Designing a minibinder for a putative Exiguobacterium enzyme

How does a small helical protein recognize a surface that is both oily and acidic? This site on a putative enzyme from Exiguobacterium mixes leucines and phenylalanines with glutamates, spread over strands and loops. A binder has to cover the hydrophobic groups while leaving the charges with water or a partner. All structures and binding effects described here are computed predictions, plausible but unmeasured.

Target sequence: MQVRRYGHIHQLTFYAPVLPINVQLFEHELGLVLIDTALERNATDILSYIAELDKPLLAILLTHAHGDHVGGVDTIKAEHPLAELFISRRDARLLSGDRSLEEEEQNKIRGSLPTIRSTPDAVLEIGERLFGLRVLDAAGHTPGSIAYYDEVNRVLFAGDAFQTQGGAAVAGDVRPLFPLPGLATWNRSVAVESAERLVDLSPLLTFVGHGPPLKGTHRLYLALKRAKRKQARKFIR

Starting binder: MSLEDELSRYLSDDEKYIARFLVKAIREARDPEDRAKYVRSLRYLARRDPAIRRFFRDLRNSPAVRRILDDDEMEEVLA

Predicted complex (target, then binder):
């Protein structure tokens, strides 16, 4: 596990430099907030790091229901039973094992979707605020993917709406050096719409599920342009 | 309906989940030092959010609140 600090934000990275999986832990005034949980086997290292900080774990905020983001939930909840578990309403169904599409959904849900034993303490709605973060619609990678945004510091926790490993890319825009997040994407067109909303925030710092954080908005904008060009080429063919 | 759920209905979106955590943490704390830390955190939150302060002030004599906070702890939260 690698740890890098960005002020009050701690990025914990597993399997760097080849197959990085990130979680973010940020220091709130009254405790710690964990964003995603990696794989089940990674939970022990996350717990050891939390223990070193000597602050209560207030919450686990999930960006989406894929296995490399929810795998540590049960182990972490067992050690921190008071830490509340949050996910979007739509991805809460995936987390419970319900992989069925909603009436207006046409594309197959992709990627690993493990069933976990823990249940969300609350489901999140778009625009809701918690722990100084705003919940944003980041659908595309999964139907209920969300981002968390610190509006004061302009820090975006984008989950898999973007990747930075193998080059900055919107969900569904496959990078040859790191193709799995792109291949595990539910709906590329919805992902591009979500990426437009996130770029329009002009974040100063963006954390993602896979790869290093991005400073400023420029590389997010370039990733968006690349994805839009590939969409346009697909329709011409 | 639990006390923490009732409290969260009176709060802004930002504060409701923190307040809910603190009520549960105080109720379930077994270590007196941890309990005191959570009571101090609830005082800090009540100083910042008048809705939290009013909730505990108005309900200080209710059985639900008294099961969570004793007289000294209530005085600290409302200090």
């Amino acid at each position: 596990m690698q740890v890098r600090r960005y002020g009050h934000i701690h990025q914990l990275t597993f399997y760097a430099p080849v197959l990085p999986i990130n979680v973010q832990l940020f220091e709130h005034e009254l405790g710690l907030v964990l964003i995603d949980t990696a794989l089940e086997r990674n939970a022990t290292d996350i717990l050891s790091y939390i223990a070193e900080l000597d602050k209560p774990l207030l919450a686990i905020l999930l960006t989406h229901a894929h296995g490399d983001h929810v795998g540590g939930v049960d182990t972490i909840k067992a050690e921190h039973p008071l830490a509340e578990l949050f996910i979007s309403r739509r991805d809460a169904r995936l987390l419970s094992g319900d992989r069925s599409l909603e009436e207006e959904e046409q594309n197959k849900i992709r990627g690993s979707l493990p069933t976990i034993r823990s249940t969300p303490d609350a489901v999140l709605e778009i625009g809701e605020r918690l722990f100084g973060l705003r919940v944003l619609d980041a659908a595309g990678h999964t139907p209920g993917s969300i981002a968390y945004y610190d509006e004061v510091n302009r820090v975006l926790f984008a989950g898999d709406a973007f990747q930075t490993q193998g080059g900055a890319a919107v969900a569904g825009d496959v990078r040859p050096l790191f193709p799995l997040p792109g291949l595990a994407t539910w709906n590329r067109s919805v992902a591009v719409e979500s990426a437009e909303r996130l770029v329009d925030l002009s974040p100063l710092l963006t954390f993602v599920g896979h790869g290093p954080p991005l400073k400023g908005t420029h590389r997010l904008y370039l990733a968006l342009k690349r994805a839009k060009r590939k969409q346009a080429r697909k329709f011409i063919r | 309906m639990s006390l923490e759920d009732e409290l969260s209905r009176y709060l802004s979106d930002d504060e409701k989940y923190i307040a809910r955590f603190l009520v549960k943490a105080i109720r379930e704390a077994r270590d007196p030092e941890d309990r005191a830390k959570y009571v101090r955190s609830l005082r800090y939150l009540a100083r910042r959010d008048p809705a939290i302060r009013r909730f505990f002030r108005d309900l200080r004599n209710s059985p639900a609140v008294r099961r969570i906070l004793d007289d000294d702890e209530m005085e600290e939260v409302l200090a």

The binder meets the site with helices 2 and 3. Target residues are labelled as such below, and all others belong to the binder.

1. On helix 2, I18 rests against target H28 and F131. S41 on helix 3 grazes target L30, and loop residue S2 has no lasting contact. What do the swaps S2T, I18V and S41K do? Result: They are predicted to be neutral and are not kept. V18 touches target L30 and F131, and K41 also reaches that leucine, so contacts seem to shift without net gain.

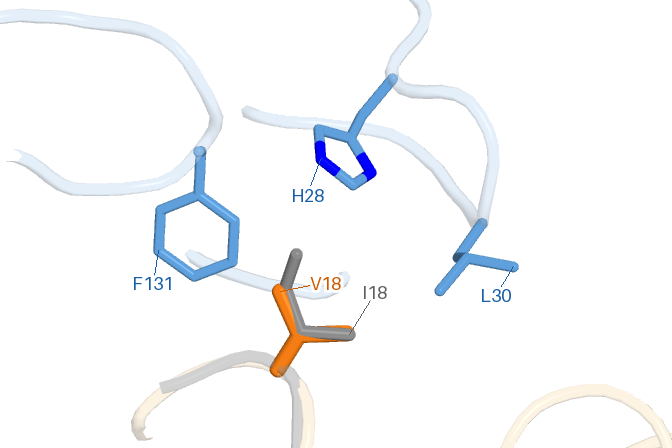
I18V beside target H28, L30 and F131, with the old side chain gray, the new one orange and target residues blue. These views use one predicted model apiece and draw its polar contacts as dashes; the text counts only contacts that most of the models share.

2. K24 on helix 2 forms a salt bridge with target E84, loop residue D14 skims target R129 through G132, and S41 lies by target L30. How do D14P, K24Y and S41D fare? Result: By the model, the variant is far less likely to bind, and it is dropped. It has no reliable placement. Removing a positive charge and setting an acid beside a leucine could both contribute.

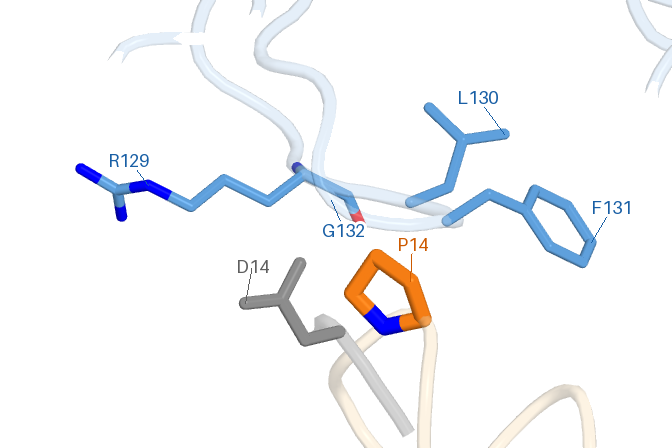
D14P, laid onto the earlier design's pose, near target R129, L130, F131 and G132.

3. What if I18V, which shortens the side chain against target H28 and F131, comes with L59H, away from the interface on helix 4? Result: The modelled interaction is about unchanged, and the starting design stays. V18 retains only target F131, while R20 on helix 2 settles against its salt-bridge partner, target E84. The lost methyl group appears dispensable.

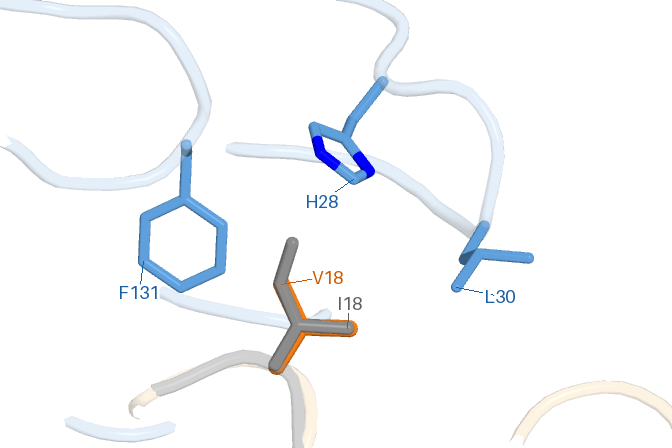
I18V with target H28, L30 and F131.

4. R48 on helix 3 pairs with target E29, I18 meets target H28 and F131, and I68 on helix 5 lies outside the interface. What follows from I18V, R48K and I68V? Result: The swaps are predicted to strengthen binding, giving the best design so far. K48 keeps the salt bridge, and V18 touches target H28, L30 and F131. New hydrogen bonds join the backbones of D14 and target F131, E15 to target H28, and K24 to the backbone of target L82, although Y17 leaves target A122. A better overall seating may explain the gain, but no single swap can be credited.

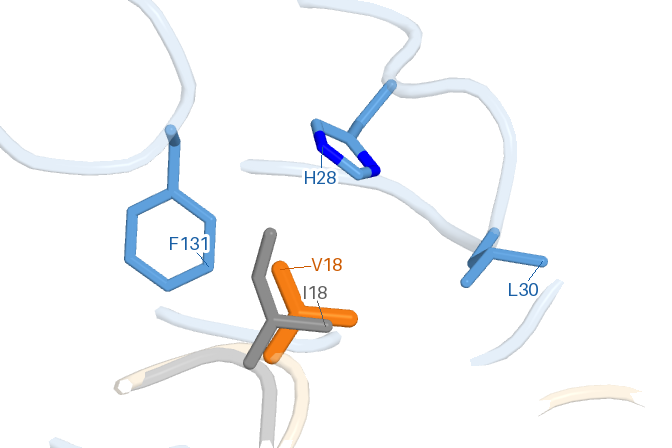
I18V among target H28, L30 and F131.

5. S41 still brushes target L30, while R67 on helix 5 and loop residue L69 make no steady contact. Do S41K, R67E and L69M matter? Result: Predicted binding holds about level, so they are set aside. K41 again leans on target L30, but K24 loses its bond to target L82, perhaps cancelling any benefit.

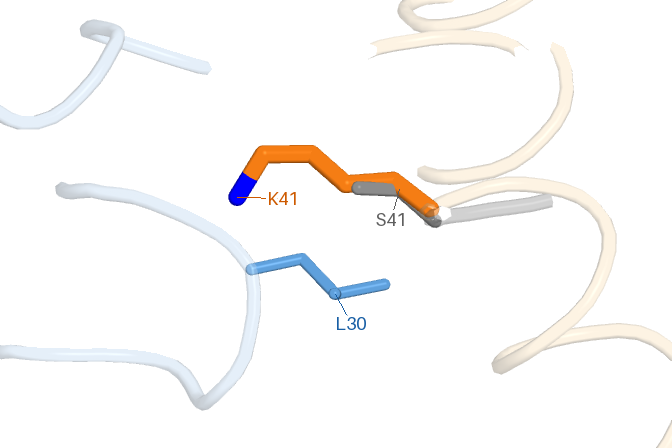
S41K next to target L30.

6. K24 engages target L82 and E84. On helix 3, Y44 hydrogen-bonds to target E29 and joins L45 in covering target L30. What happens with K24M, Y44H and L45Y? Result: The modelled interaction gets much weaker, and the swaps are discarded. No dependable complex emerges. Methionine cannot form a salt bridge and histidine has less reach than tyrosine, so links to both glutamates may be lost.

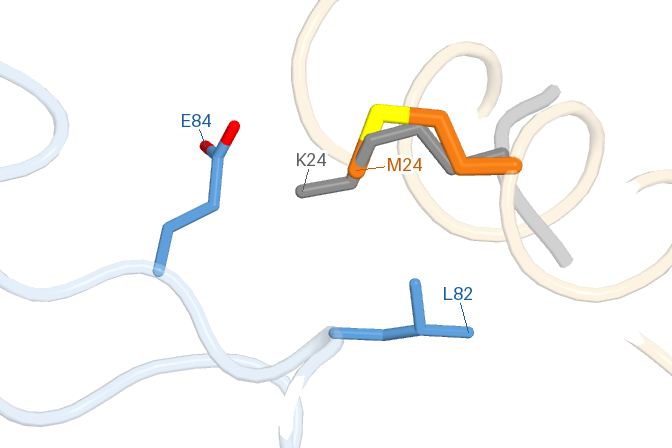
K24M with target L82 and E84.

7. Y17 on helix 2 lies against target F86, L130 and F131 and hydrogen-bonds to target E128. Loop residue D13 has no regular partner. How do D13S and Y17H perform? Result: The pair is predicted to be beneficial and is carried forward. H17 preserves the hydrophobic contacts without the hydrogen bond, and D14 loses its backbone bond to target F131. These contacts do not explain the gain, though shedding a negative charge near an acidic site might.

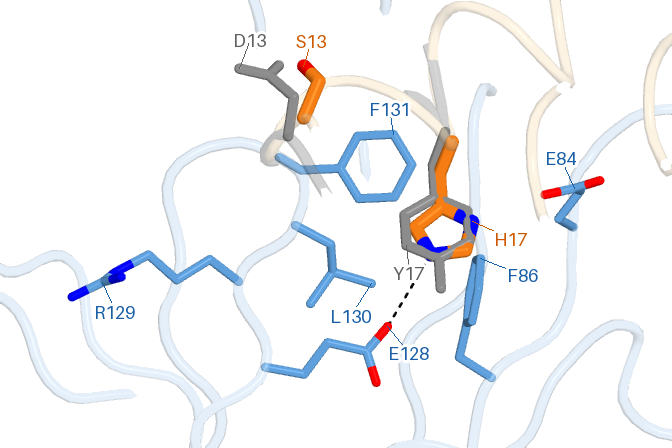
Y17H and D13S with target E84, F86 and E128 through F131.

8. H17 now covers target F86, L130 and F131, loop residue E15 bonds to target H28, and E6 on helix 1 is off the interface. What comes of E6F, E15N and H17Y? Result: This variant is more likely to bind, by the model, and becomes the best design so far. Y17 regains target A122 and the bond to target E128. N15 makes no lasting contact, and V18 and L45 ease off target L30. Opposite swaps at position 17 each accompany a gain, so the removal of acids in both rounds may matter more.

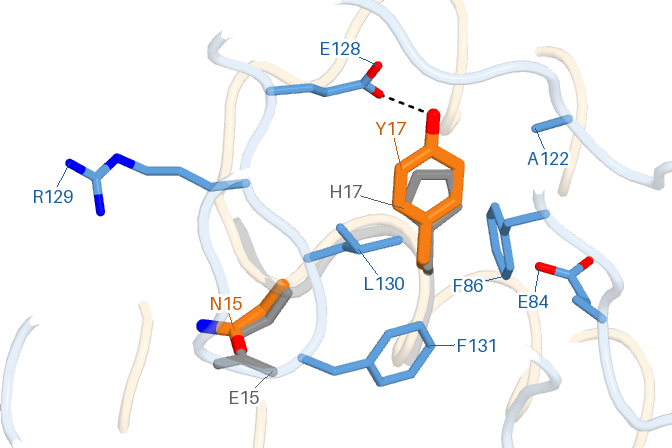
H17Y and E15N with target residues including F86, A122, E128, L130 and F131.

9. On helix 2, R20 forms a salt bridge with target E84, and E28 rests on target L82. What is the effect of R20Y and E28Q? Result: It is predicted to be neutral, and neither swap is retained. Y20 lies against target E84 without pairing charges, and Q28 only skims target L82. Closer contact of S41 and L45 with target L30 may compensate.

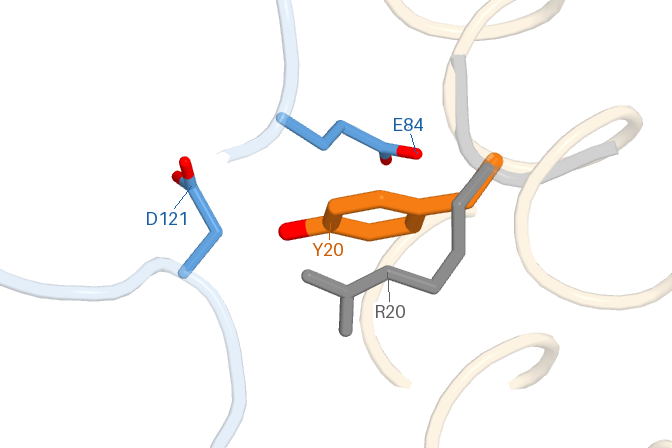
R20Y near target E84 and D121.

10. K16 on helix 2 by now only grazes target E128, while D34 on helix 3 and loop residue S62 lack steady contacts. Where do K16V, D34E and S62E lead? Result: The modelled interaction gets stronger, and all three are kept. None of the new side chains engages the target. K24, however, recovers its bond to the backbone of target L82 and nestles against target E84, suggesting an indirect benefit.

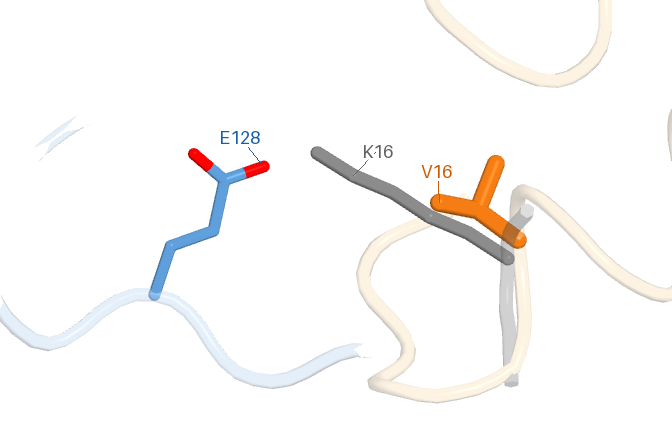
K16V beside target E128.

11. D14 touches target R129, L22 on helix 2 brushes target L30, and K24 holds target L82 and E84. What do D14F, L22V and K24A bring? Result: They are predicted to weaken binding greatly and are rejected. The binder's position becomes uncertain. Alanine can supply none of the lysine's polar links, a likely cause, though the other swaps may share responsibility.

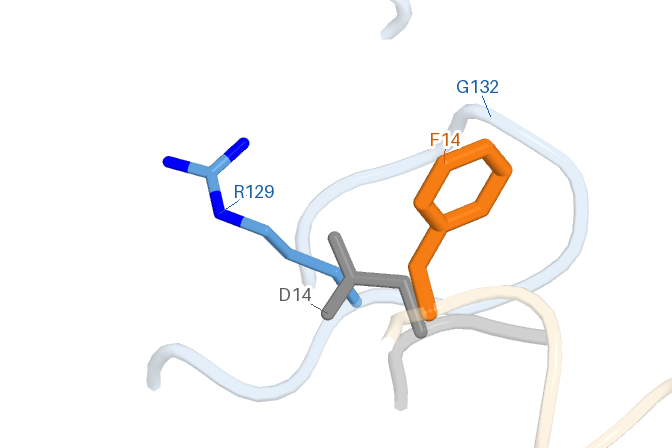
D14F with target R129 and G132.

12. Y17 spans the patch around target F86 and bonds to target E128, K48 pairs with target E29, and K37 on helix 3 has no target partner. How about Y17W, K37E and K48R? Result: The set is predicted to be strongly deleterious and is left behind. W17 covers the same patch without the hydrogen bond, R48 misses target E29, and K24 loses its bond to target L82, although V18 gains target L30. Earlier designs tolerate both R48 and the missing tyrosine bond, so tryptophan's bulk or the added acid may be responsible.

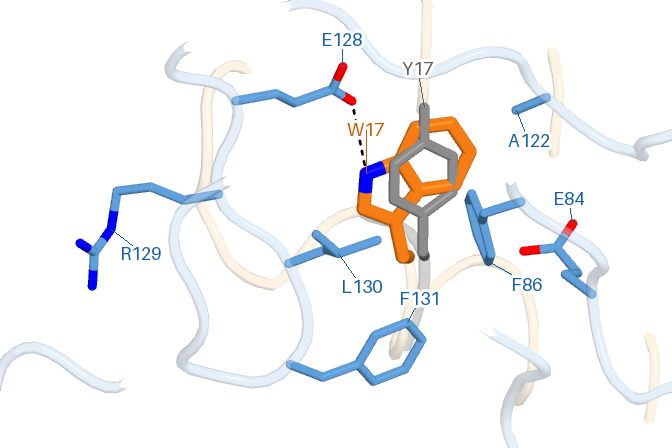
Y17W with target residues including F86, A122, E128, L130 and F131.

13. R20 and K24 share target E84, and L22 sits at the edge of target L30. What happens under R20K, L22E and K24R? Result: Binding becomes far less likely, by the model, so the best design so far stands. R24 preserves the lysine's contacts, but K20 scarcely reaches target E84 and E28 leaves target L82. Since round 9 tolerates similar losses, suspicion falls on E22, which still grazes target L30 and puts a charge in a formerly hydrophobic position.

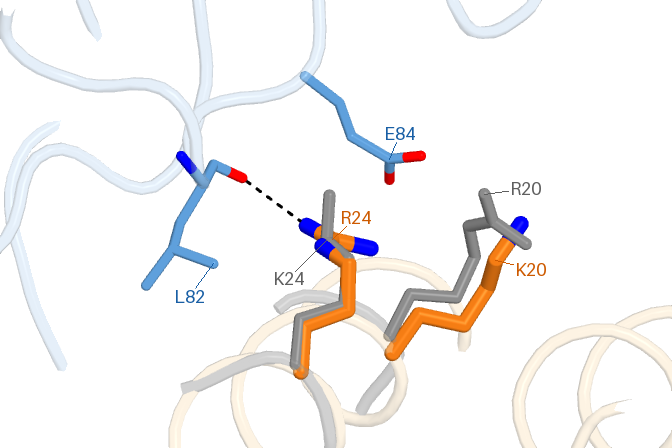
K24R and R20K with target L82 and E84.

14. Y17 contacts target F86, A122, E128, L130 and F131, V18 meets target H28 and F131, and K48 pairs with target E29. How do Y17N, V18F and K48H compare? Result: The modelled interaction gets weaker, and they are not adopted. F18 adds target L30 and L58, but N17 keeps only target F86 and F131. H48 loses the salt bridge, and Y44 its hydrogen bond, to target E29. The extra hydrophobic contact apparently cannot repay these losses.

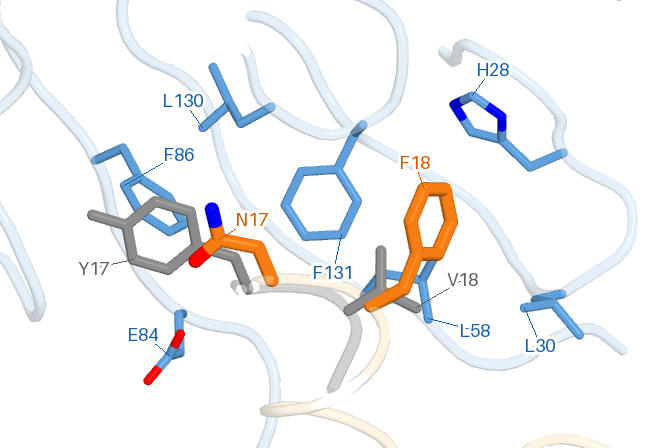
Y17N and V18F with target residues including H28, L30, L58, F86 and F131.

15. V18 sits against target H28 and F131, R20 pairs with target E84, and Y38 on helix 3 lightly touches target P56. What do V18S, R20Y and Y38F do? Result: They are predicted to weaken binding sharply and are dropped. No trustworthy arrangement is found. Because R20Y is tolerated in round 9, a small polar serine facing the target's phenylalanine is a plausible cause, though it is not tested alone.

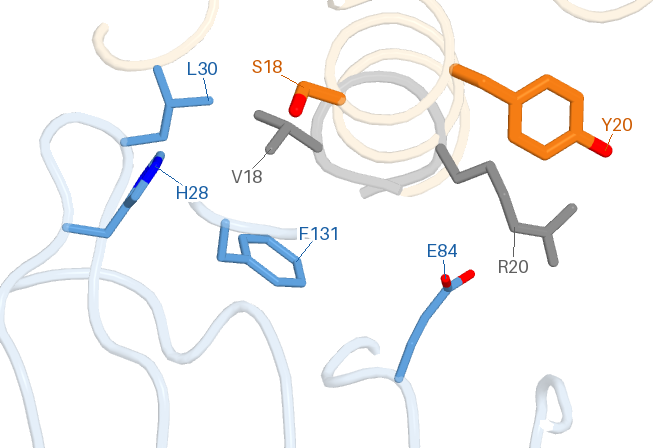
V18S and R20Y with target H28, L30, E84 and F131.

The overall best design comes from round 10 and is, by the model, far more likely to bind than the start, with a confidently predicted interface. It carries E6F, D13S, E15N, K16V, I18V, D34E, R48K, S62E and I68V.

Final binder: MSLEDFLSRYLSSDNVYVARFLVKAIREARDPEERAKYVRSLRYLARKDPAIRRFFRDLRNEPAVRRVLDDDEMEEVLA

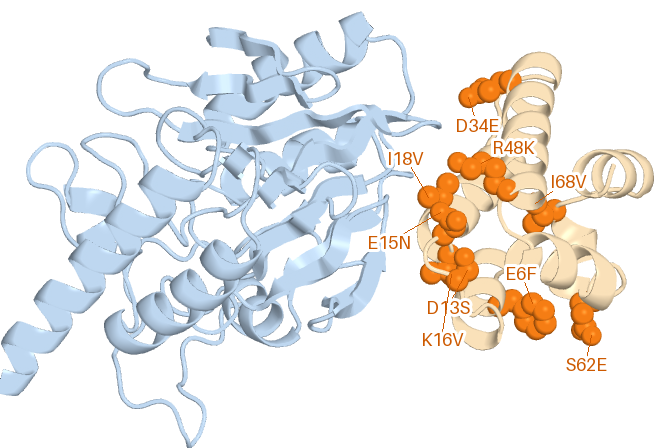
The final complex, with the target pale blue, the binder pale orange and side chains that differ from the start as orange spheres.

What does this target want? The predictions favor a hydrophobic center on helix 2: tyrosine or histidine at 17 against target F86, L130 and F131, and valine or isoleucine at 18 against target H28 and F131. F21, never varied, covers target P56, L58 and L82.

Around that center, they favor partners for the glutamates: K24 and the more replaceable R20 for target E84, and Y44 and K48 for target E29, with L45 covering target L30 nearby. Every variant that replaces K24 is predicted to bind far more weakly, although each also carries other swaps. With the same caution, the predictions argue against tryptophan or asparagine at 17, serine at 18, an acid at 22, and giving up the polar links to target E29.